Antibody substitutions at an acidic site on a LigD-like protein

An aspartate lying where a loop gives way to a short helix is the most distinctive residue of this site, one of several acidic side chains close together in sequence. The target is a DNA polymerase ligase (LigD)-like protein from Pseudokineococcus, possibly a single domain of it, and the binder is an antibody Fv with a heavy chain (HC) and a light chain (LC). All structures and changes in binding described here are computed, not measured.

Target sequence: MRPSFVLHDHRRPTHHLDLRLEEDGVLRSWALPRGLPGRAGDRRLAVAVPDHDLDHLAYEDDDKSVADTGWWEEHSRDERRLVLTLHGRGAPRRYALVRTSRDWLLLLTTQQP

Starting Fv: VH: QVQLVQSGAEVKKPGSSVKVSCKASGGTLSNLFVSWVRQAPGQGLEWMGWIIPMTGTANYAQKFQGRVIITADESSNTAYMELNSLKSEDTAVYYCAKLVPVKDPGGGKYATLALAIWGQGTMVTVSS VL: DIVLTQTPLSLPVSLGDQASISCRSSQSLLSIEGNNYLHWYLQKPGQSPKLLIYKASNRVSGVPDRFSGSGSGTDFTLKISRVEAEDLGVYFCSQTLQFPPVTFGAGTKLELK

The two are predicted to dock like this:
Amino acid sequence: MRPSFVLHDHRRPTHHLDLRLEEDGVLRSWALPRGLPGRAGDRRLAVAVPDHDLDHLAYEDDDKSVADTGWWEEHSRDERRLVLTLHGRGAPRRYALVRTSRDWLLLLTTQQP
Amino acid sequence: QVQLVQSGAEVKKPGSSVKVSCKASGGTLSNLFVSWVRQAPGQGLEWMGWIIPMTGTANYAQKFQGRVIITADESSNTAYMELNSLKSEDTAVYYCAKLVPVKDPGGGKYATLALAIWGQGTMVTVSS
Amino acid sequence: DIVLTQTPLSLPVSLGDQASISCRSSQSLLSIEGNNYLHWYLQKPGQSPKLLIYKASNRVSGVPDRFSGSGSGTDFTLKISRVEAEDLGVYFCSQTLQFPPVTFGAGTKLELK
């Protein structure tokens, strides 16, 4: 089974993206105040937020809409690093989520599928 | 008011294949999950798999892995389910159904995801 | 996969009777956000299933108030306070706590004595 992801476009309190990954029956979630990295070398803040029910995969309201959706795959993981590919509307894109002392960073990896 | 209209009933021999279509009208397939669910005569509902039409991403129930192919064509607003190597046990009504946001009465407020939009069903009979 | 067990499988009634249908889940359907992801469907003869109740107790718009759902965790009940002819058919419970797959109970046939 291919686990789902959703990328929410969220307008409050300020405009940001939310990345949600299906794992263990929930949506593991990060707020992305500066969105996704566009090229290798970009580092974007990712703030871990509480998990959501899978029901949230298609959630929308006046302030939140689905910007992208599809499935994701894990390539490697340890306590500080998760390497994954998002298979959404466009070409697959590979990222690394890297834990810092306070938060996470989202990076676009140099090698892409 | 999205509606799902399926292709007509089919009679097939064991070992053959069937491809059932599911066309959306009054809306698009894009951004919706399309599931295929079957019901053998006098029996319950069995989830076969689904597709995300926008990306072409399909997931299959383990029981059907290797025999079922689910596809979608956004340009024709149609999803397809193909079941190969048919056996008499595959005699059933095959439904397409969308896992869609259900809204609260009167406001369009999100309530839940559910299989809320169903096609009319397609009877597939497999007989020797 | 989450298994749903319905009882009874057949429920003979007279019009005007109260009817009660049980659905038991192999694992709790109560989510981290406090939602019970158990839904009820009616399939009338010759028709496709139609959603009646979502998240254990919420009626879909247009469903008469003689239908009520209750329960939490692993045990759920659908009640019909006064059965009418249009209520006859097969009732299925279904879960969306975890998917894929969406799973269903075997059904309860509500039929006239």

Numbering is sequential along each chain, and residues without an HC or LC label belong to the target. The aspartate in question is Asp53. At the outset, CDR-L1 surrounds it, CDR-H3 lies against the helix from Leu54 to Ala58, and CDR-H2 meets Gly70, Trp71, Gly88 and Arg89. Each step modifies the current lead, initially the starting Fv, and is compared with it.

1. Isoleucine in place of LC Glu33 (CDR-L1), with leucine in place of LC Lys55 (CDR-L2), gives a large predicted loss. In the lead, the glutamate hydrogen-bonds to His52 and the Asp53 backbone, while the lysine forms a salt bridge with Asp55. The variant cannot be placed reliably on the target. Neither hydrocarbon side chain can make such bonds, a plausible cause, although their separate effects are unknown.

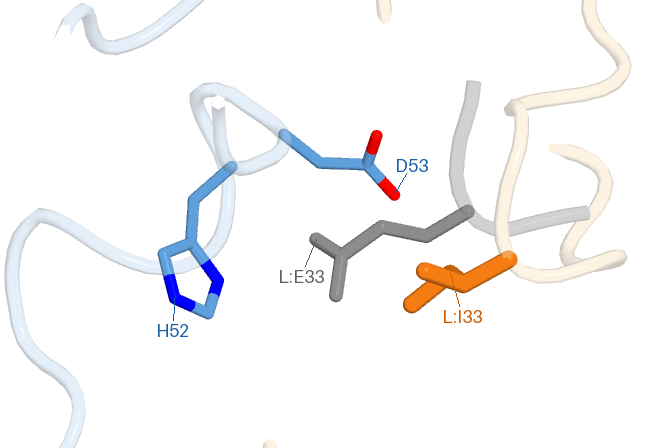
Isoleucine in place of LC Glu33 near His52 and Asp53, overlaid on the earlier pose, with the old side chain gray, the new one orange and target residues blue. Each close-up shows one of several predicted models, with close polar atoms joined by dashes; the text counts only contacts that most of the models share.

2. With isoleucine in place of HC Thr57 (CDR-H2) and lysine in place of LC Glu33, the design ranks lower. The isoleucine still touches Trp71 but lacks the threonine's hydrogen bond to it. Lysine might seem a better neighbour for Asp53 than another acid, yet it only rests against His52 and Asp53, without a salt bridge or the glutamate's hydrogen bonds.

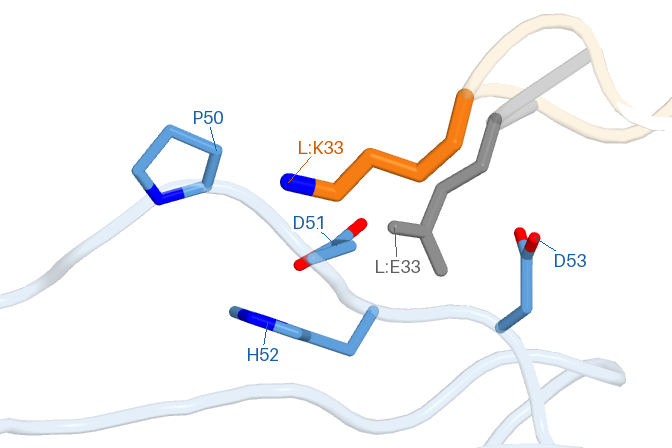
Lysine in place of LC Glu33, with target residues Pro50 to Asp53.

3. Phenylalanine in place of HC Met54 and serine in place of HC Thr55, both in CDR-H2, have a positive predicted effect. The methionine touched only Arg89, whereas the ring also covers Asp68 and Thr69, and its backbone hydrogen-bonds to Arg89. The serine keeps the contact with Gly88. Broader packing is the likely benefit, though only the pair is tested. Both substitutions enter the current lead.

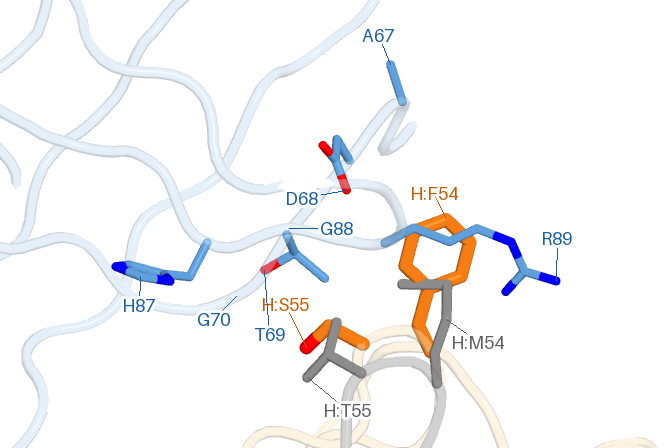
Phenylalanine in place of HC Met54 and serine in place of HC Thr55, near Asp68, Thr69, Gly88 and Arg89.

4. Tyrosines in place of HC Leu99 and HC Ala114 (CDR-H3), with glycine in place of LC Ser31 (CDR-L1), bring a predicted gain. Neither old HC residue had a steady target contact, and of the tyrosines only HC Tyr114 grazes Asp55. The hydrogen bonds from LC Ser31 and LC Asn35 to Asp53 disappear, as does the one from the HC Tyr110 side chain to Asp55. New ones link the LC Ile32 backbone to Asp53, HC Ser55 to the Thr69 backbone, and LC Gln98 to the Gly25 backbone. The interface appears to resettle, and all three substitutions are carried forward.

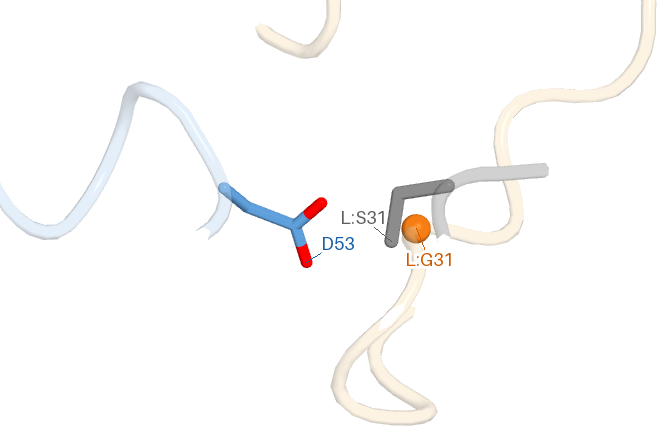
Glycine in place of LC Ser31, beside Asp53.

5. Proline in place of LC Ile32, histidine in place of LC Glu33 and leucine in place of LC Phe99 (CDR-L3) rank far lower. Proline has no amide hydrogen to donate, and the backbone bond to Asp53 goes, along with the isoleucine's packing against Val26, Asp51 and His52. The histidine only brushes the target, and the leucine keeps Leu54 but loses Leu57. Any of these changes could contribute.

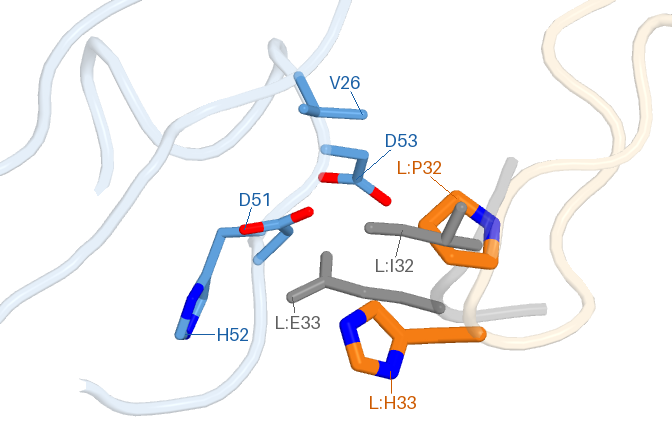
Proline in place of LC Ile32 and histidine in place of LC Glu33, with Val26, Asp51, His52 and Asp53.

6. For arginine in place of HC Ala58 and threonine in place of HC Asn59 (CDR-H2), with leucine in place of LC Phe99, the predicted effect is negative. The arginine, like the alanine, hardly reaches Arg2, and the threonine gives up the asparagine's hydrogen bond to the Arg2 backbone. The leucine again fails to span Leu54 and Leu57, suggesting that this hydrophobic patch suits the larger ring.

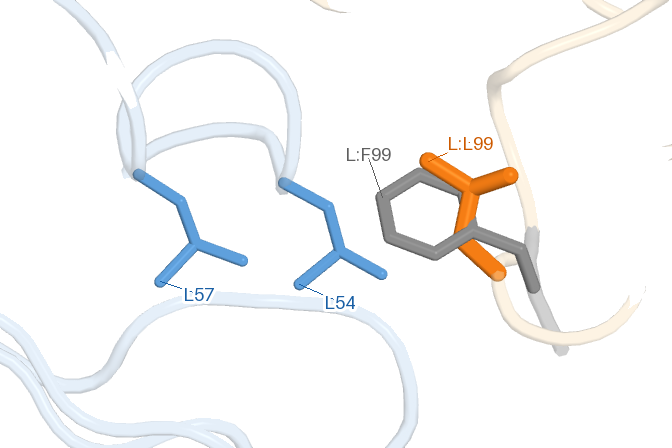
Leucine in place of LC Phe99, near Leu54 and Leu57.

7. Phenylalanine in place of LC Pro100 (CDR-L3) yields a predicted loss. Both residues lie against Met1, so the added bulk finds no new partner, and the LC Gln98 bond to Gly25 lapses. The contacts explain little here, but the rigid proline may help to shape the loop.

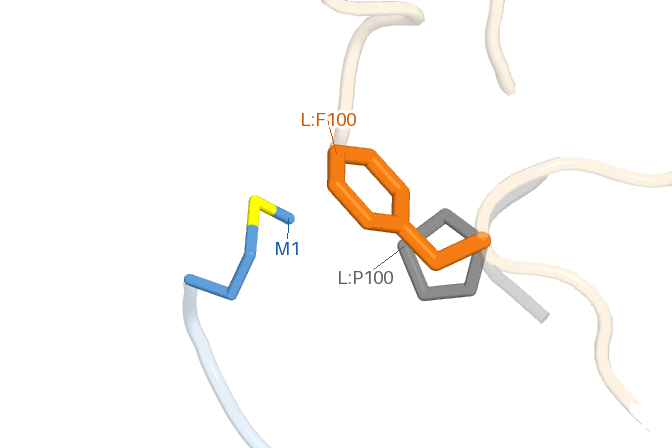
Phenylalanine in place of LC Pro100, beside Met1.

8. Tyrosine in place of HC Leu113 (CDR-H3) ranks lower. The leucine sits against Asp55 and Ala58 on the helix, whereas the tyrosine makes no lasting contact with the target. The longer, flat side chain probably cannot fit the same space.

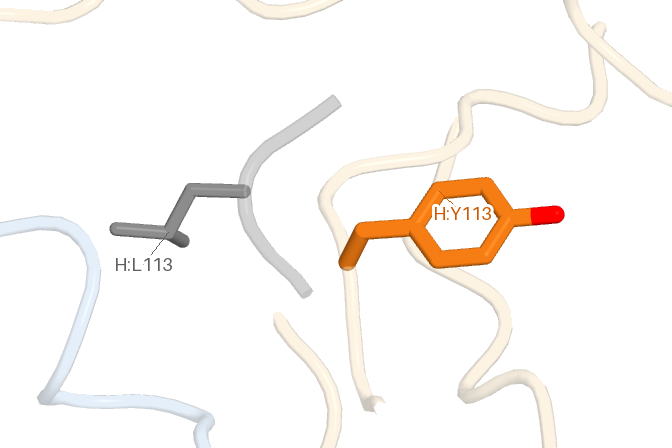
Tyrosine in place of HC Leu113, with the old binder overlaid on the new pose and no target residue close enough to draw.

9. Aspartate in place of HC Ser55, serine in place of HC Thr112 (CDR-H3) and aspartate in place of LC Glu33 produce a large predicted loss. No dependable binding arrangement emerges, so any explanation rests on the lead. There, HC Ser55 bonds to the Thr69 backbone, where an acid may be unwelcome, and LC Glu33 makes bonds that a shorter side chain might not reach. HC Thr112 only skims Asp55 and Ala58.

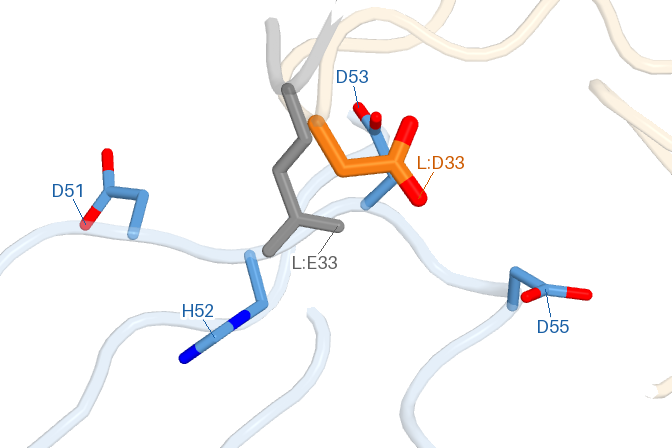
Aspartate in place of LC Glu33, overlaid on the earlier pose, with Asp51, His52, Asp53 and Asp55.

10. Valine in place of HC Thr112, together with lysine in place of LC Glu33, has a negative predicted effect. The valine sits more closely against Ala58, and LC Tyr37 gains a hydrogen bond to Asp55. The lysine, however, makes only glancing contact from Asp51 to Asp53. As in step 2, the glutamate's hydrogen bonds seem to matter more than relief of its repulsion with Asp53.

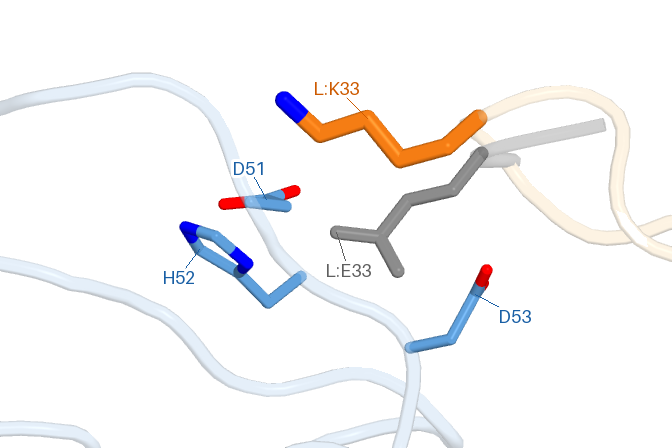
Lysine in place of LC Glu33, with Asp51, His52 and Asp53.

11. Serine in place of LC Gly31, a reversal of one substitution from step 4, ranks lower. The serine and LC Asn35 recover their hydrogen bonds to Asp53, but the LC Ile32 backbone loses its own, and LC Phe99 leaves Leu57. This isolates a benefit of glycine, which perhaps lets the loop present its backbone to the aspartate. Restoring side-chain hydrogen bonds need not improve predicted binding.

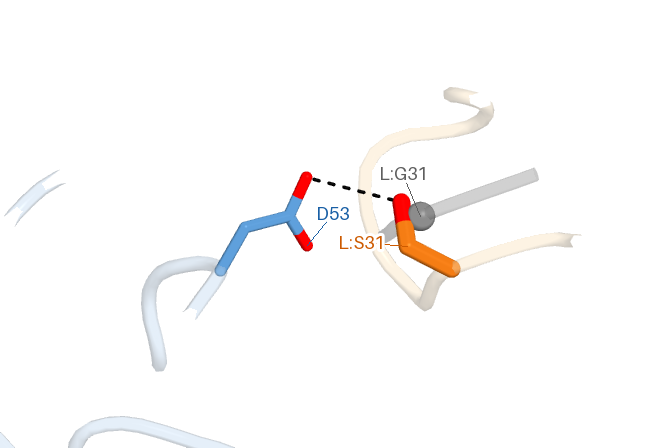
Serine in place of LC Gly31, beside Asp53.

12. Leucine in place of HC Phe54, glutamine in place of LC Glu33 and phenylalanine in place of LC Tyr37 (CDR-L1) result in a predicted loss. The leucine retains only packing with Arg89, and the salt bridge from framework residue HC Glu74 to that arginine disappears. Glutamine, despite its similar shape, does not reproduce the glutamate's bonds. The phenylalanine still lies against Asp53 and Asp55 but lacks the hydroxyl that bonded to Asp53.

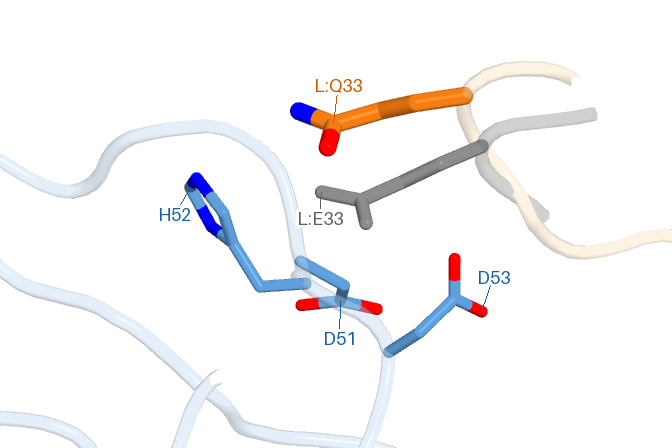
Glutamine in place of LC Glu33, with Asp51, His52 and Asp53.

13. With lysine in place of HC Phe54 as the sole substitution, the design ranks lower. The lysine touches Arg89 but forms no salt bridge with Asp68, and the ring's coverage of Asp68 and Thr69 is gone. So are the links from HC Ser55 to Thr69 and from HC Glu74 to Arg89. A broad, uncharged face evidently suits this spot better than a flexible cation beside an arginine.

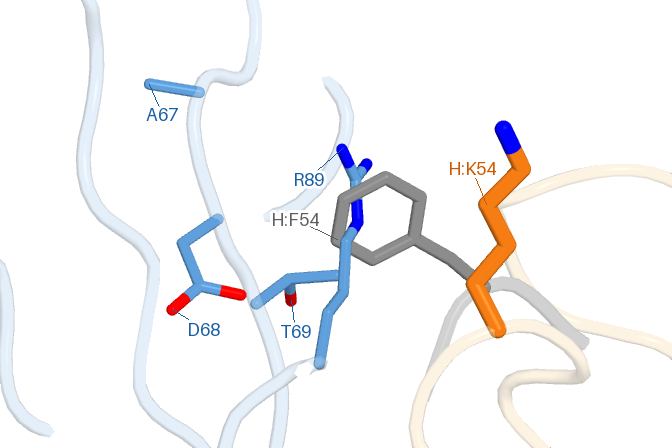
Lysine in place of HC Phe54, with Ala67, Asp68, Thr69 and Arg89.

14. Histidine in place of HC Phe54, valine in place of HC Thr57 and histidine in place of LC Gly31 have a strongly negative predicted effect. The position of the variant on the target is uncertain. A smaller, polar ring may cover Asp68, Thr69 and Arg89 less well, and a bulky residue could crowd the loop at Asp53. The valine's effect beside Trp71 cannot be separated from these.

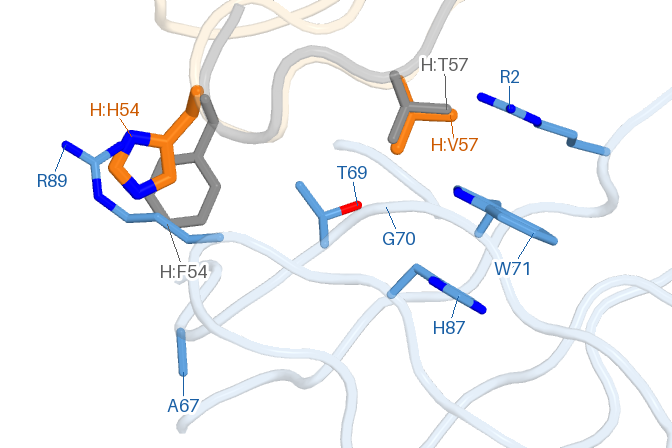
Histidine in place of HC Phe54 and valine in place of HC Thr57, overlaid on the earlier pose near Thr69, Trp71 and Arg89.

15. Glutamate in place of HC Ser55 and isoleucine in place of HC Lys109 (CDR-H3) rank far lower. Again the complex has no trustworthy model. The serine fitted against Gly88 and the Thr69 backbone, while the lysine just reached Asp61. Together with step 9, this suggests that the serine's niche tolerates acids poorly, although removing a positive charge near an acidic loop may also count.

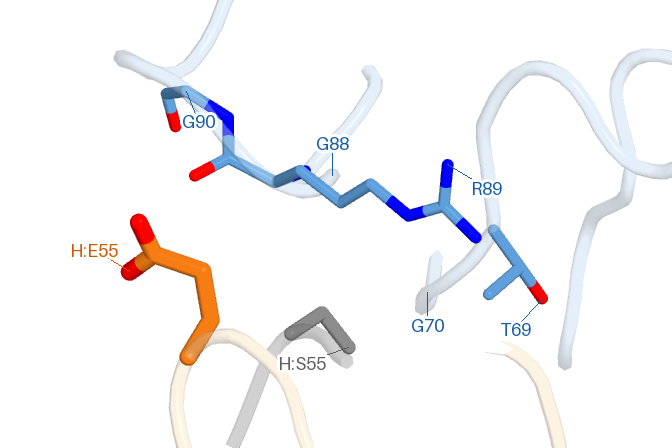
Glutamate in place of HC Ser55, near Thr69, Gly70, Gly88 and Arg89.

16. Valine in place of LC Leu97 (CDR-L3) leaves the ranking essentially unchanged, and the current lead stays. The leucine is marginal to Asp53 and Leu54, and the valine to Leu54 alone. The LC Gln98 bond to Gly25 vanishes here without evident cost, so its loss is a weak explanation for earlier outcomes.

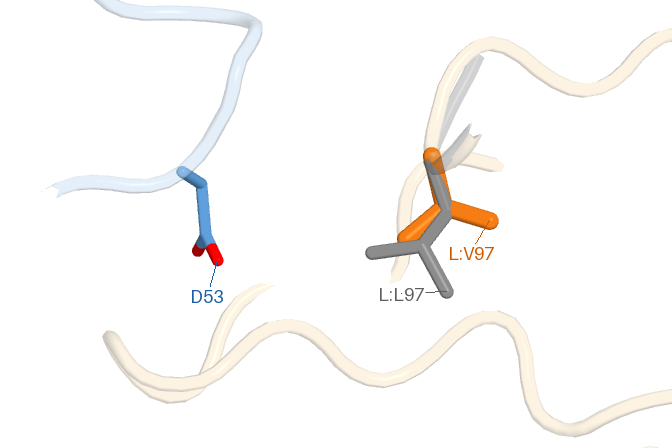
Valine in place of LC Leu97, near Asp53.

17. Lysine in place of HC Pro101 (CDR-H3) gives a predicted gain and is retained. The proline had no steady target contact, whereas the lysine lies along Glu60 and forms a salt bridge with it. HC Tyr110 also settles against Asp61 and HC Phe33 against Ala58, while HC Leu113 leaves Asp55. The new charge pair is the likeliest reason, possibly helped by a loop freed of proline.

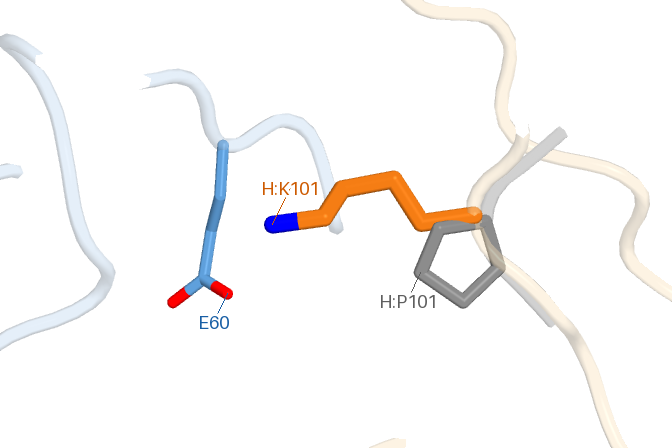
Lysine in place of HC Pro101, beside Glu60.

The design from step 17 is the best overall, ranking far higher than the start, with a confidently predicted interface. It carries HC Phe54, HC Ser55, HC Tyr99, HC Lys101, HC Tyr114 and LC Gly31. In this model both new tyrosines touch Ala58, and HC Tyr114 hydrogen-bonds to the backbone of Asp55 and Ala58.

Final Fv: VH: QVQLVQSGAEVKKPGSSVKVSCKASGGTLSNLFVSWVRQAPGQGLEWMGWIIPFSGTANYAQKFQGRVIITADESSNTAYMELNSLKSEDTAVYYCAKYVKVKDPGGGKYATLYLAIWGQGTMVTVSS VL: DIVLTQTPLSLPVSLGDQASISCRSSQSLLGIEGNNYLHWYLQKPGQSPKLLIYKASNRVSGVPDRFSGSGSGTDFTLKISRVEAEDLGVYFCSQTLQFPPVTFGAGTKLELK

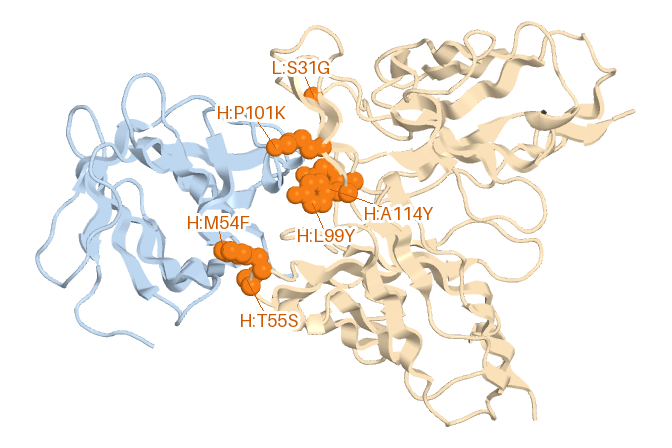
The final complex, with the target pale blue, the binder pale orange and side chains that differ from the start as orange spheres.

Around His52 and Asp53, the predictions favor a precise hydrogen-bonding fit: glycine at LC 31, a backbone donor at LC 32, glutamate at LC 33 and tyrosine at LC 37. Every variant lacking that glutamate ranks lower, though it is never changed alone. Positive charge is favored where it forms a salt bridge, as LC Lys55 does with Asp55 and HC Lys101 with Glu60. The leading designs cover Leu54 and Leu57 with LC Phe99, and meet Asp68, Thr69 and Arg89 with an aromatic ring at HC 54 and a small, neutral hydroxyl at HC 55. The predictions argue against aromatic bulk at HC 113 or LC 100, less firmly against acids at HC 55, and against adding a lysine merely because an acidic residue is nearby.